Interviewer: The target is the prevent-host-death family protein from Jonesia denitrificans.

Target sequence: MYTHVQECSLVDMASVFKTNEARSAMSDVLNQARQARTPIIERGAEHYAVTEKASLLSFLNHTVEARPQVILEDGAYVLIIPGLPFASEATTIDEAVDNLMLDLREYAQDWKDVYSAAPNHVENWGLVTLISLLSDNELKEWLIDA

Starting minibinder sequence: MDINDFTGWKKVVIELYEETGDSIKALRKLRELLEEASDDPEEVERVYRELKKWFLYEVIYGGNN

Backbone model:
Amino acid sequence: MYTHVQECSLVDMASVFKTNEARSAMSDVLNQARQARTPIIERGAEHYAVTEKASLLSFLNHTVEARPQVILEDGAYVLIIPGLPFASEATTIDEAVDNLMLDLREYAQDWKDVYSAAPNHVENWGLVTLISLLSDNELKEWLIDA
Amino acid sequence: MDINDFTGWKKVVIELYEETGDSIKALRKLRELLEEASDDPEEVERVYRELKKWFLYEVIYGGNN
Repeated sequence: MYTHVQECSLVDMASVFKTNEARSAMSDVLNQARQARTPIIERGAEHYAVTEKASLLSFLNHTVEARPQVILEDGAYVLIIPGLPFASEATTIDEAVDNLMLDLREYAQDWKDVYSAAPNHVENWGLVTLISLLSDNELKEWLIDA
Repeated sequence: MDINDFTGWKKVVIELYEETGDSIKALRKLRELLEEASDDPEEVERVYRELKKWFLYEVIYGGNN
């Protein structure tokens, strides 16, 4: 009976570190994250997965469905993100992009402060995380390259 | 109307939305009205941004059913 083989699958499972253990072995935690082993830091009933930033960004870039669209209307550039509460406009595309970047940064902050558990907003964790991890240049490229 | 009368402005933006059927057009008209209510561009921008956030986050996106 292979019910005992289930113990062997523990060798393939992510390592779990309590907070003091992670502090003492931080190089090991980071090396495991780099190797895609996804170490877990445990604090009581809380569990935190440690992942390499580039890998998380690649995943979010493929899975976050929000994509900006540009509309030229009445001499103004209007940038929208369909299905989300973002719209900006300006007489030049660069200004409209800068305005949308500010709106996105502000939303990510407001989400973390107020809306993270709100019914319609809670689903935006991926978008907020993507916004938070990108530099200003990277966020601008994300908006333009859509 | 006082530029800081947020309750009054919230009613205005809802009426503009009902008239246009378009959240972007409603916000554009709201900004025009705020600019008529105050000569201070920083005050207009502050009030506009707060009303825009409330309208988009709570009315349009967060509206029940």

Designer: All the structures and binding changes here are computational predictions, with no measurement to confirm them.

Interviewer: Is R28W with E58R in the binder expected to enhance or reduce affinity?

Designer: To reduce it. The binder's Arg28 forms a salt bridge with target Glu89, and its Glu58 lies against target Tyr115 and hydrogen-bonds to it. The mutant has no reliable bound model, so I can't say which replacement does the harm. The starting design remains the reference, the one we mutate and compare against.

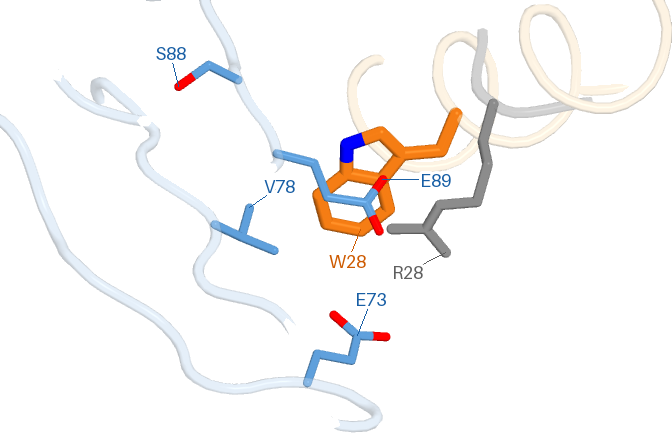
R28W near target Glu73, Val78 and Glu89, with the old side chain gray, the new one orange and target residues blue. Only one of the repeated predictions is pictured each time, with dashes for its possible hydrogen bonds; the discussion ignores those that don't recur across predictions.

Interviewer: Is predicted binding preserved, improved or reduced following R28Y and Y57F?

Designer: Reduced. Arg28's charge goes again, and Tyr57, which nestles among target Pro85, Tyr107, Asp110, Tyr115 and His121, loses its hydroxyl. Either might matter, but the mutant's placement is too uncertain to show new contacts.

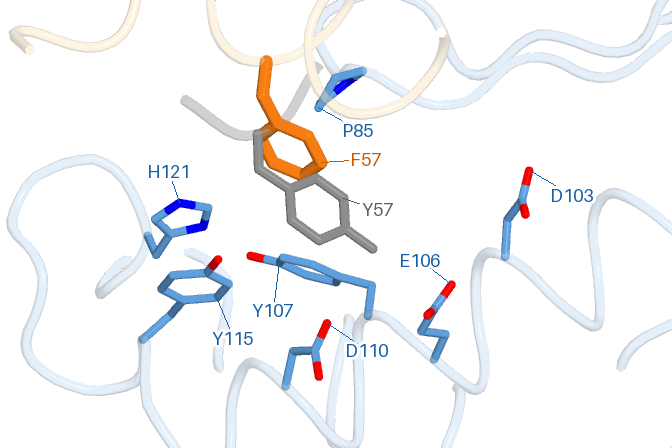
Y57F among target Pro85, Tyr107, Asp110, Tyr115 and His121.

Interviewer: I'm thinking about K25R with R28H. Worth it?

Designer: Probably, yes. A gain in binding is predicted. Lys25 only grazes target Glu73, whereas Arg25 forms a salt bridge with it. His28 gives up the bridge to target Glu89, settles against Glu73 and Asp74, and hydrogen-bonds to Asp74. The binder's Arg31 and Tyr48 take over Glu89, with a salt bridge and a hydrogen bond respectively. Wider coverage of these acidic residues seems to outweigh bringing binder Glu32 near Asp74's like charge. This mutant becomes the reference.

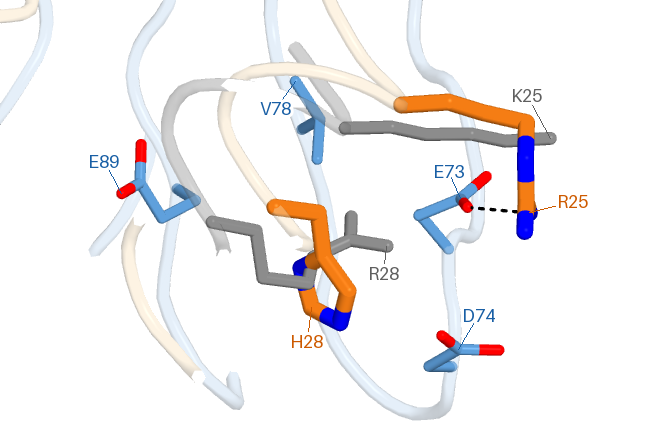
K25R and R28H near target Glu73, Asp74, Val78 and Glu89.

Interviewer: Should we expect I24A with L56Y to raise or lower affinity?

Designer: To lower it greatly. Ile24 rests on target Val78 and Ile80, which alanine hardly reaches. Tyr56 keeps leucine's contacts with target Pro85 and Phe86 and adds a hydrogen bond to the Ala87 backbone, while binder His28 replaces Tyr48 at target Glu89. Lost hydrophobic packing at 24 or excess bulk at 56 could be responsible.

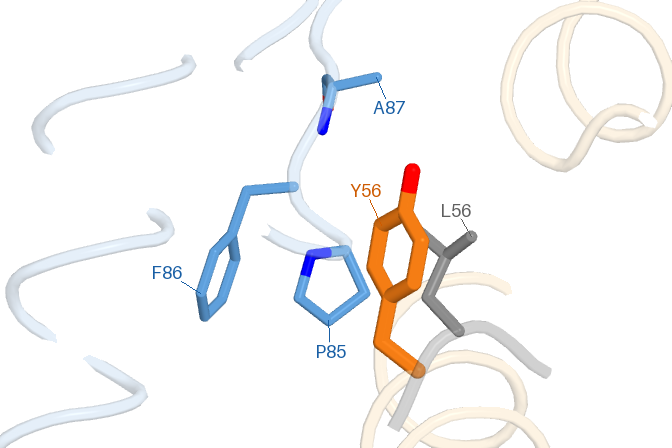
L56Y beside target Pro85, Phe86 and Ala87.

Interviewer: Does modelled binding hold, improve or fall after R25G and Y61F?

Designer: It falls sharply, and no dependable pose emerges. Glycine cannot make Arg25's bridge to target Glu73 and may loosen the binder's second helix. Phenylalanine lacks the hydroxyl of Tyr61, whose side chain hydrogen-bonds to target Asn124. Both changes may contribute.

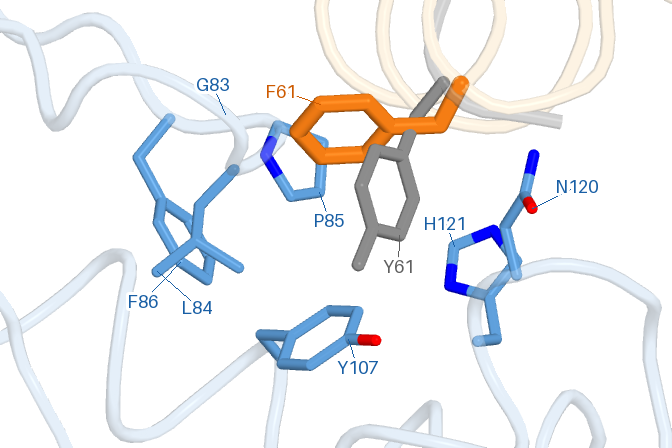
Y61F laid onto the reference pose, near target Leu84, Pro85, Asn120 and His121.

Interviewer: Is Y57N alone worth making?

Designer: Probably not; binding is predicted to drop steeply. Tyr57, in the third helix, spans the target surface from Pro85 to Tyr107 and Tyr115. Asparagine's contacts can't be modelled with confidence, but I infer that a small amide cannot replace the ring's broad packing.

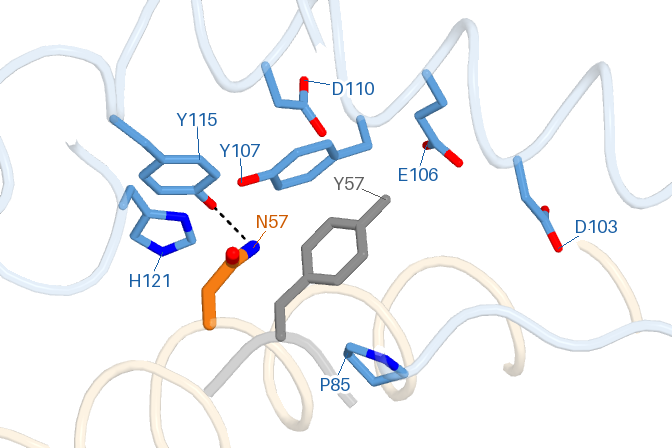
Y57N among target Pro85, Tyr107, Asp110, Tyr115 and His121.

Interviewer: Is R49H expected to be affinity-enhancing or affinity-reducing?

Designer: Expected to be enhancing. Arg49, in the third helix, forms salt bridges with target Asp103 and Glu106. His49 instead hydrogen-bonds to Glu106, and binder Tyr48 loses its packing against target Glu89. The contacts don't explain the gain. R49H joins K25R and R28H in the reference.

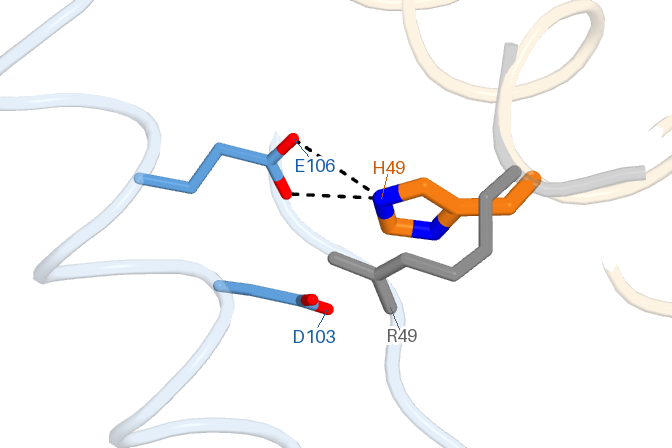
R49H beside target Asp103 and Glu106.

Interviewer: Is binding preserved, improved or reduced following H49Y and K53Y?

Designer: Predicted to be much reduced, with no trustworthy complex. His49 hydrogen-bonds to target Glu106, and Lys53 pairs with both Glu106 and Asp110. Bulky, neutral tyrosines probably suit this acidic target helix poorly, though their effects can't be separated.

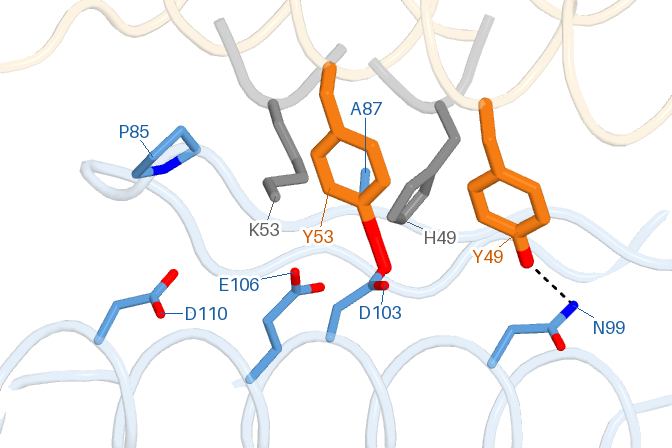
H49Y and K53Y near target Asp103, Glu106 and Asp110.

Interviewer: How about G8K with Y61F? Worth it?

Designer: Probably not; a large loss is predicted. Position 8, in the first helix, makes no lasting target contact either way. Phe61 still lies against target Leu84, Pro85 and His121, but Tyr61's hydrogen bonds to Asn120 and Asn124 disappear, as does binder Arg31's bridge to target Glu89. I suspect the missing hydroxyl, although G8K could affect the fold.

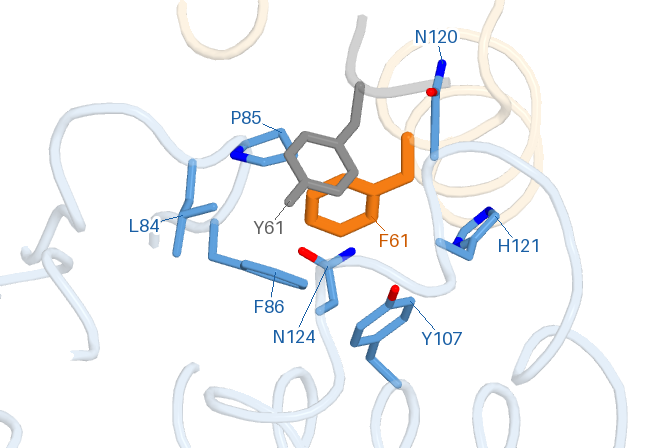
Y61F near target Leu84, Pro85, Asn120, His121 and Asn124.

Interviewer: Would you expect E58F to strengthen or weaken binding?

Designer: To weaken it considerably. Glu58 both touches target Tyr115 and hydrogen-bonds to it, and a phenyl ring cannot supply that bond. This suggests the polar contact matters, but there is no convincing pose to show where Phe58 goes.

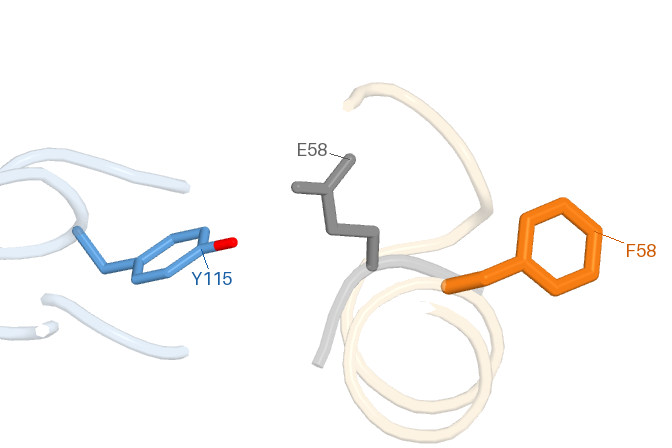
E58F laid onto the reference pose beside target Tyr115.

Interviewer: What happens to predicted binding after H28R and G62F?

Designer: It is greatly reduced. Arg28 trades histidine's packing against target Glu73 and Asp74 for salt bridges to Asp74 and Glu89, while binder Arg31 loses its own Glu89 bridge. Phe62 only brushes the target loop at Pro119 and Asn120, much as glycine does, and binder Tyr57 loses its packing with target His121. The new bridges apparently don't make up for the disruption.

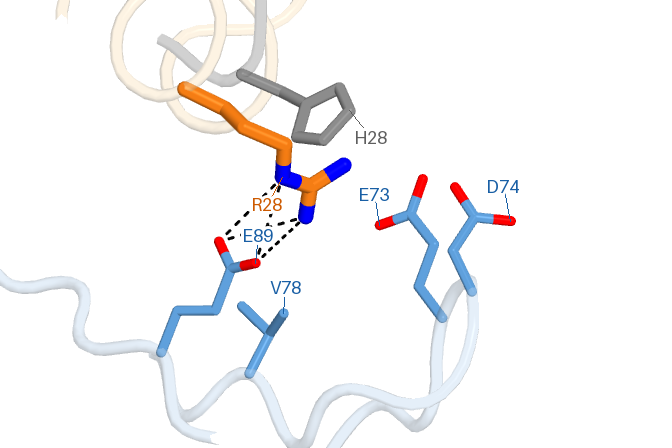
H28R near target Glu73, Asp74, Val78 and Glu89.

Interviewer: I'm considering E58I with Y61T. Worth trying?

Designer: Probably not; binding is predicted to fall a long way, and the bound arrangement is unclear. Isoleucine cannot reproduce Glu58's hydrogen bond to target Tyr115. Threonine has a hydroxyl but is probably too short to cover target Leu84, Pro85 and His121 and reach Asn124 as Tyr61 does.

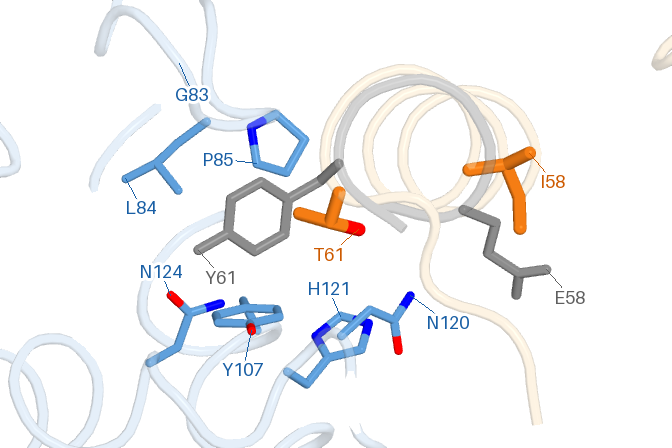
Y61T and E58I, with target Leu84, Pro85, Asn120, His121 and Asn124.

Interviewer: Are R31M and G62I together expected to enhance or reduce affinity?

Designer: To reduce it markedly. Met31 has no stable target contact to replace Arg31's bridge to Glu89. Ile62 does lean on target His121, which glycine only skims. The lost charge pair may be the cost, or the end of the third helix may prefer glycine.

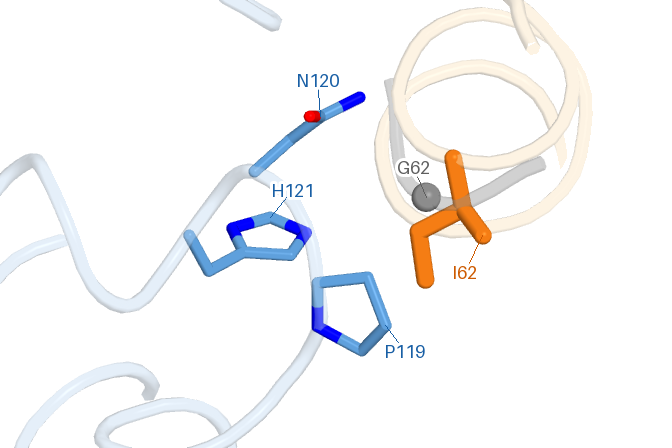
G62I beside target Pro119, Asn120 and His121.

Interviewer: Is computed binding preserved, improved or reduced following I24V and A37V?

Designer: Improved. Val24 keeps isoleucine's contact with target Val78 but lets go of Ile80, and position 37 has no consistent target contact before or after. Meanwhile, binder Arg25 gains packing with target Glu73, His28 a hydrogen bond to target Glu89, and Leu56 contact with target Ala87. A slightly smaller residue at 24 may let the binder seat more closely, though neither mutation can be credited alone. Both enter the reference.

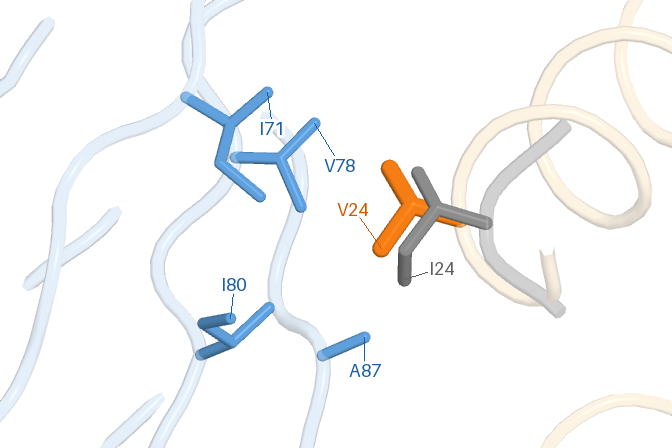
I24V near target Ile71, Val78, Ile80 and Ala87.

Interviewer: Would L56V with Y57F be worthwhile?

Designer: Probably not; much weaker binding is predicted, without a settled pose. Leu56 covers target Pro85, Phe86 and Ala87, and valine is shorter and less comfortable in a helix. Y57F again appears in a losing pair, which hints at a role for the hydroxyl without isolating it.

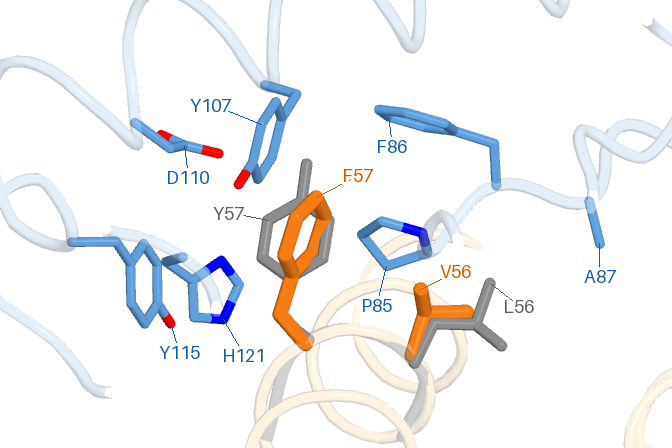
L56V and Y57F laid onto the reference pose, near target Pro85, Phe86, Ala87, Tyr107 and Tyr115.

Interviewer: Is G63L expected to be affinity-enhancing or affinity-reducing?

Designer: Expected to be neither. Gly63 sits in a binder loop and scarcely meets target Asn120, and leucine finds no regular partner, so there seems little to gain or lose. The reference keeps glycine.

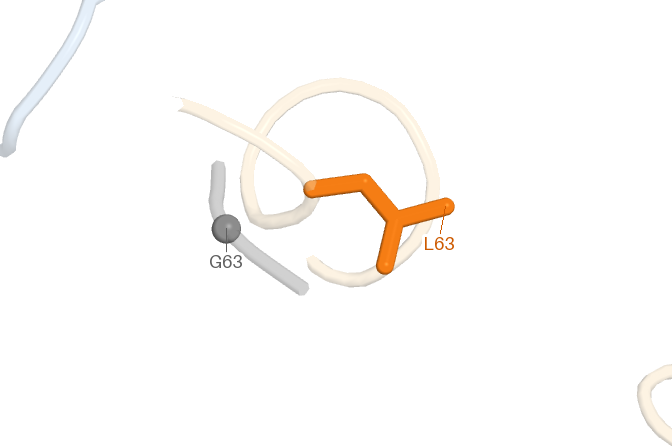
G63L, with no target residue close enough to be drawn.

Interviewer: Does binding hold, rise or fall with H49Y and K52M?

Designer: It is predicted to fall heavily. Besides replacing His49 at target Glu106, this removes Lys52, which bridges to target Asp103 and hydrogen-bonds to the Ala87 backbone. Methionine has similar length but no charged amine. That is a plausible cause, although the mutant can't be placed reliably and H49Y also belongs to an earlier losing pair.

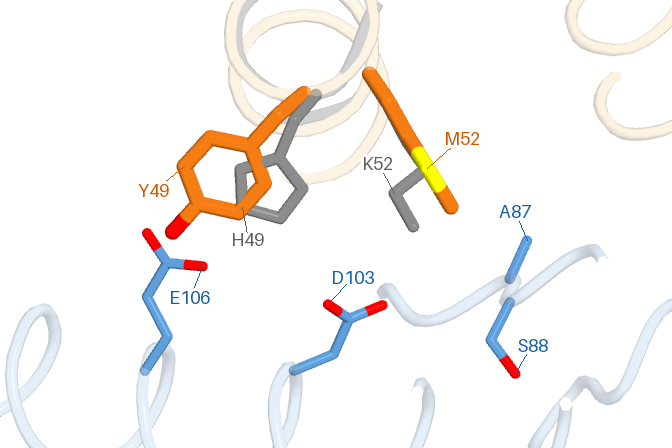
H49Y and K52M laid onto the reference pose, near target Ala87, Asp103 and Glu106.

Interviewer: I'm thinking about V24S with K52Q. Worth it?

Designer: Probably not; a major loss is predicted, and the binder shifts. Ser24 leaves target Val78 for Ile80 and Ile81, hydrogen-bonding to the backbone there. Gln52 swaps lysine's interactions for hydrogen bonds to target Asp103 and the Pro85 backbone. Binder Asp22 and Ser23 pick up contacts with the neighbouring target loop, but Arg25 and His28 come away from target Glu73. The new hydrogen bonds seem a poor exchange for the original packing and charge pairs.

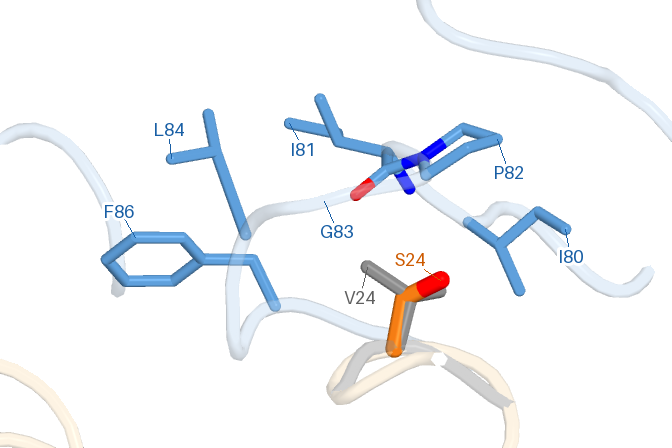
V24S with the old binder laid onto the new pose, near target Ile80, Ile81, Pro82 and Leu84.

Interviewer: Is Y57E expected to raise or lower affinity?

Designer: To lower it drastically, leaving no credible bound model. As with asparagine, the ring's packing against target Pro85, Tyr107 and Tyr115 is presumably lost, and glutamate may also be repelled by target Asp110.

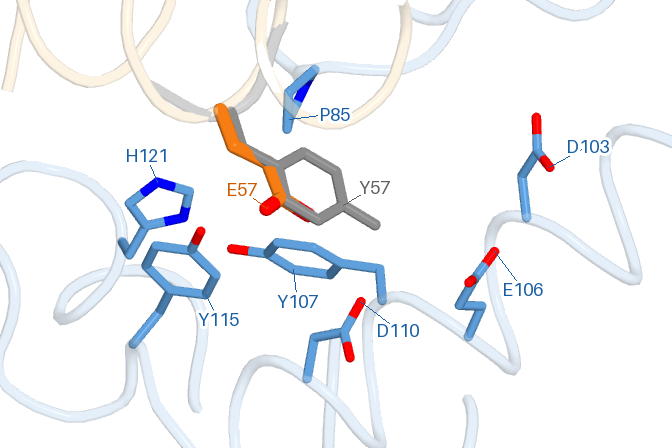
Y57E laid onto the reference pose, among target Pro85, Tyr107, Asp110, Tyr115 and His121.

Interviewer: Which design comes out best overall?

Designer: The one carrying I24V, K25R, R28H, A37V and R49H. It is predicted to bind far better than the start, and its interface is modelled with confidence.

Final sequence: MDINDFTGWKKVVIELYEETGDSVRALHKLRELLEEVSDDPEEVERVYHELKKWFLYEVIYGGNN

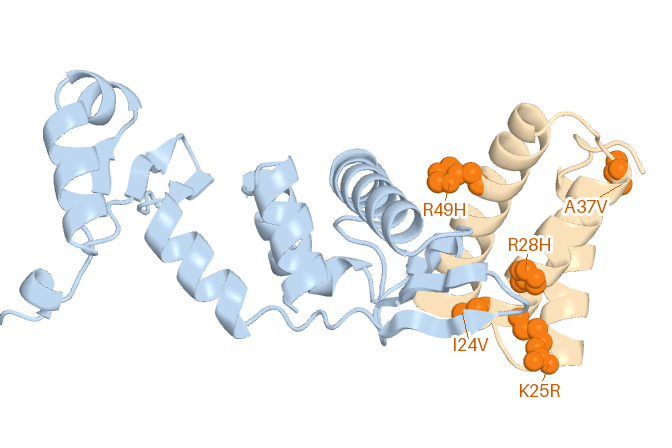
The whole final complex, with the target pale blue, the binder pale orange and side chains that differ from the start as orange spheres.

Interviewer: So what does this target want from a binder?

Designer: The predictions favor a third helix that places Leu56, Tyr57 and Tyr61 around target Pro85, with the tyrosines reaching His121 and binder Glu58 hydrogen-bonding to target Tyr115. The evidence is clearest for Tyr57 and Glu58, where single mutations are very costly. Facing the target's Asp103, Glu106 and Asp110, they favor positive lysines at 52 and 53, but histidine over arginine at 49.

On the second helix, they favor a compact hydrophobic valine at 24 against target Val78, with Arg25, His28 and Arg31 engaging the target's acidic Glu73, Asp74 and Glu89. These preferences come from paired mutations, so each is less certain.

They argue against small polar or acidic residues at 57 and hydrophobic ones at 58. More tentatively, they disfavor removing either tyrosine's hydroxyl, neutralizing 25, 31, 52 or 53, shrinking 24 to alanine or serine, resizing Leu56, and adding large aromatic rings at 28 or 49 or bulk at 62. A new contact appears to help only when the rest of the interface stays well seated.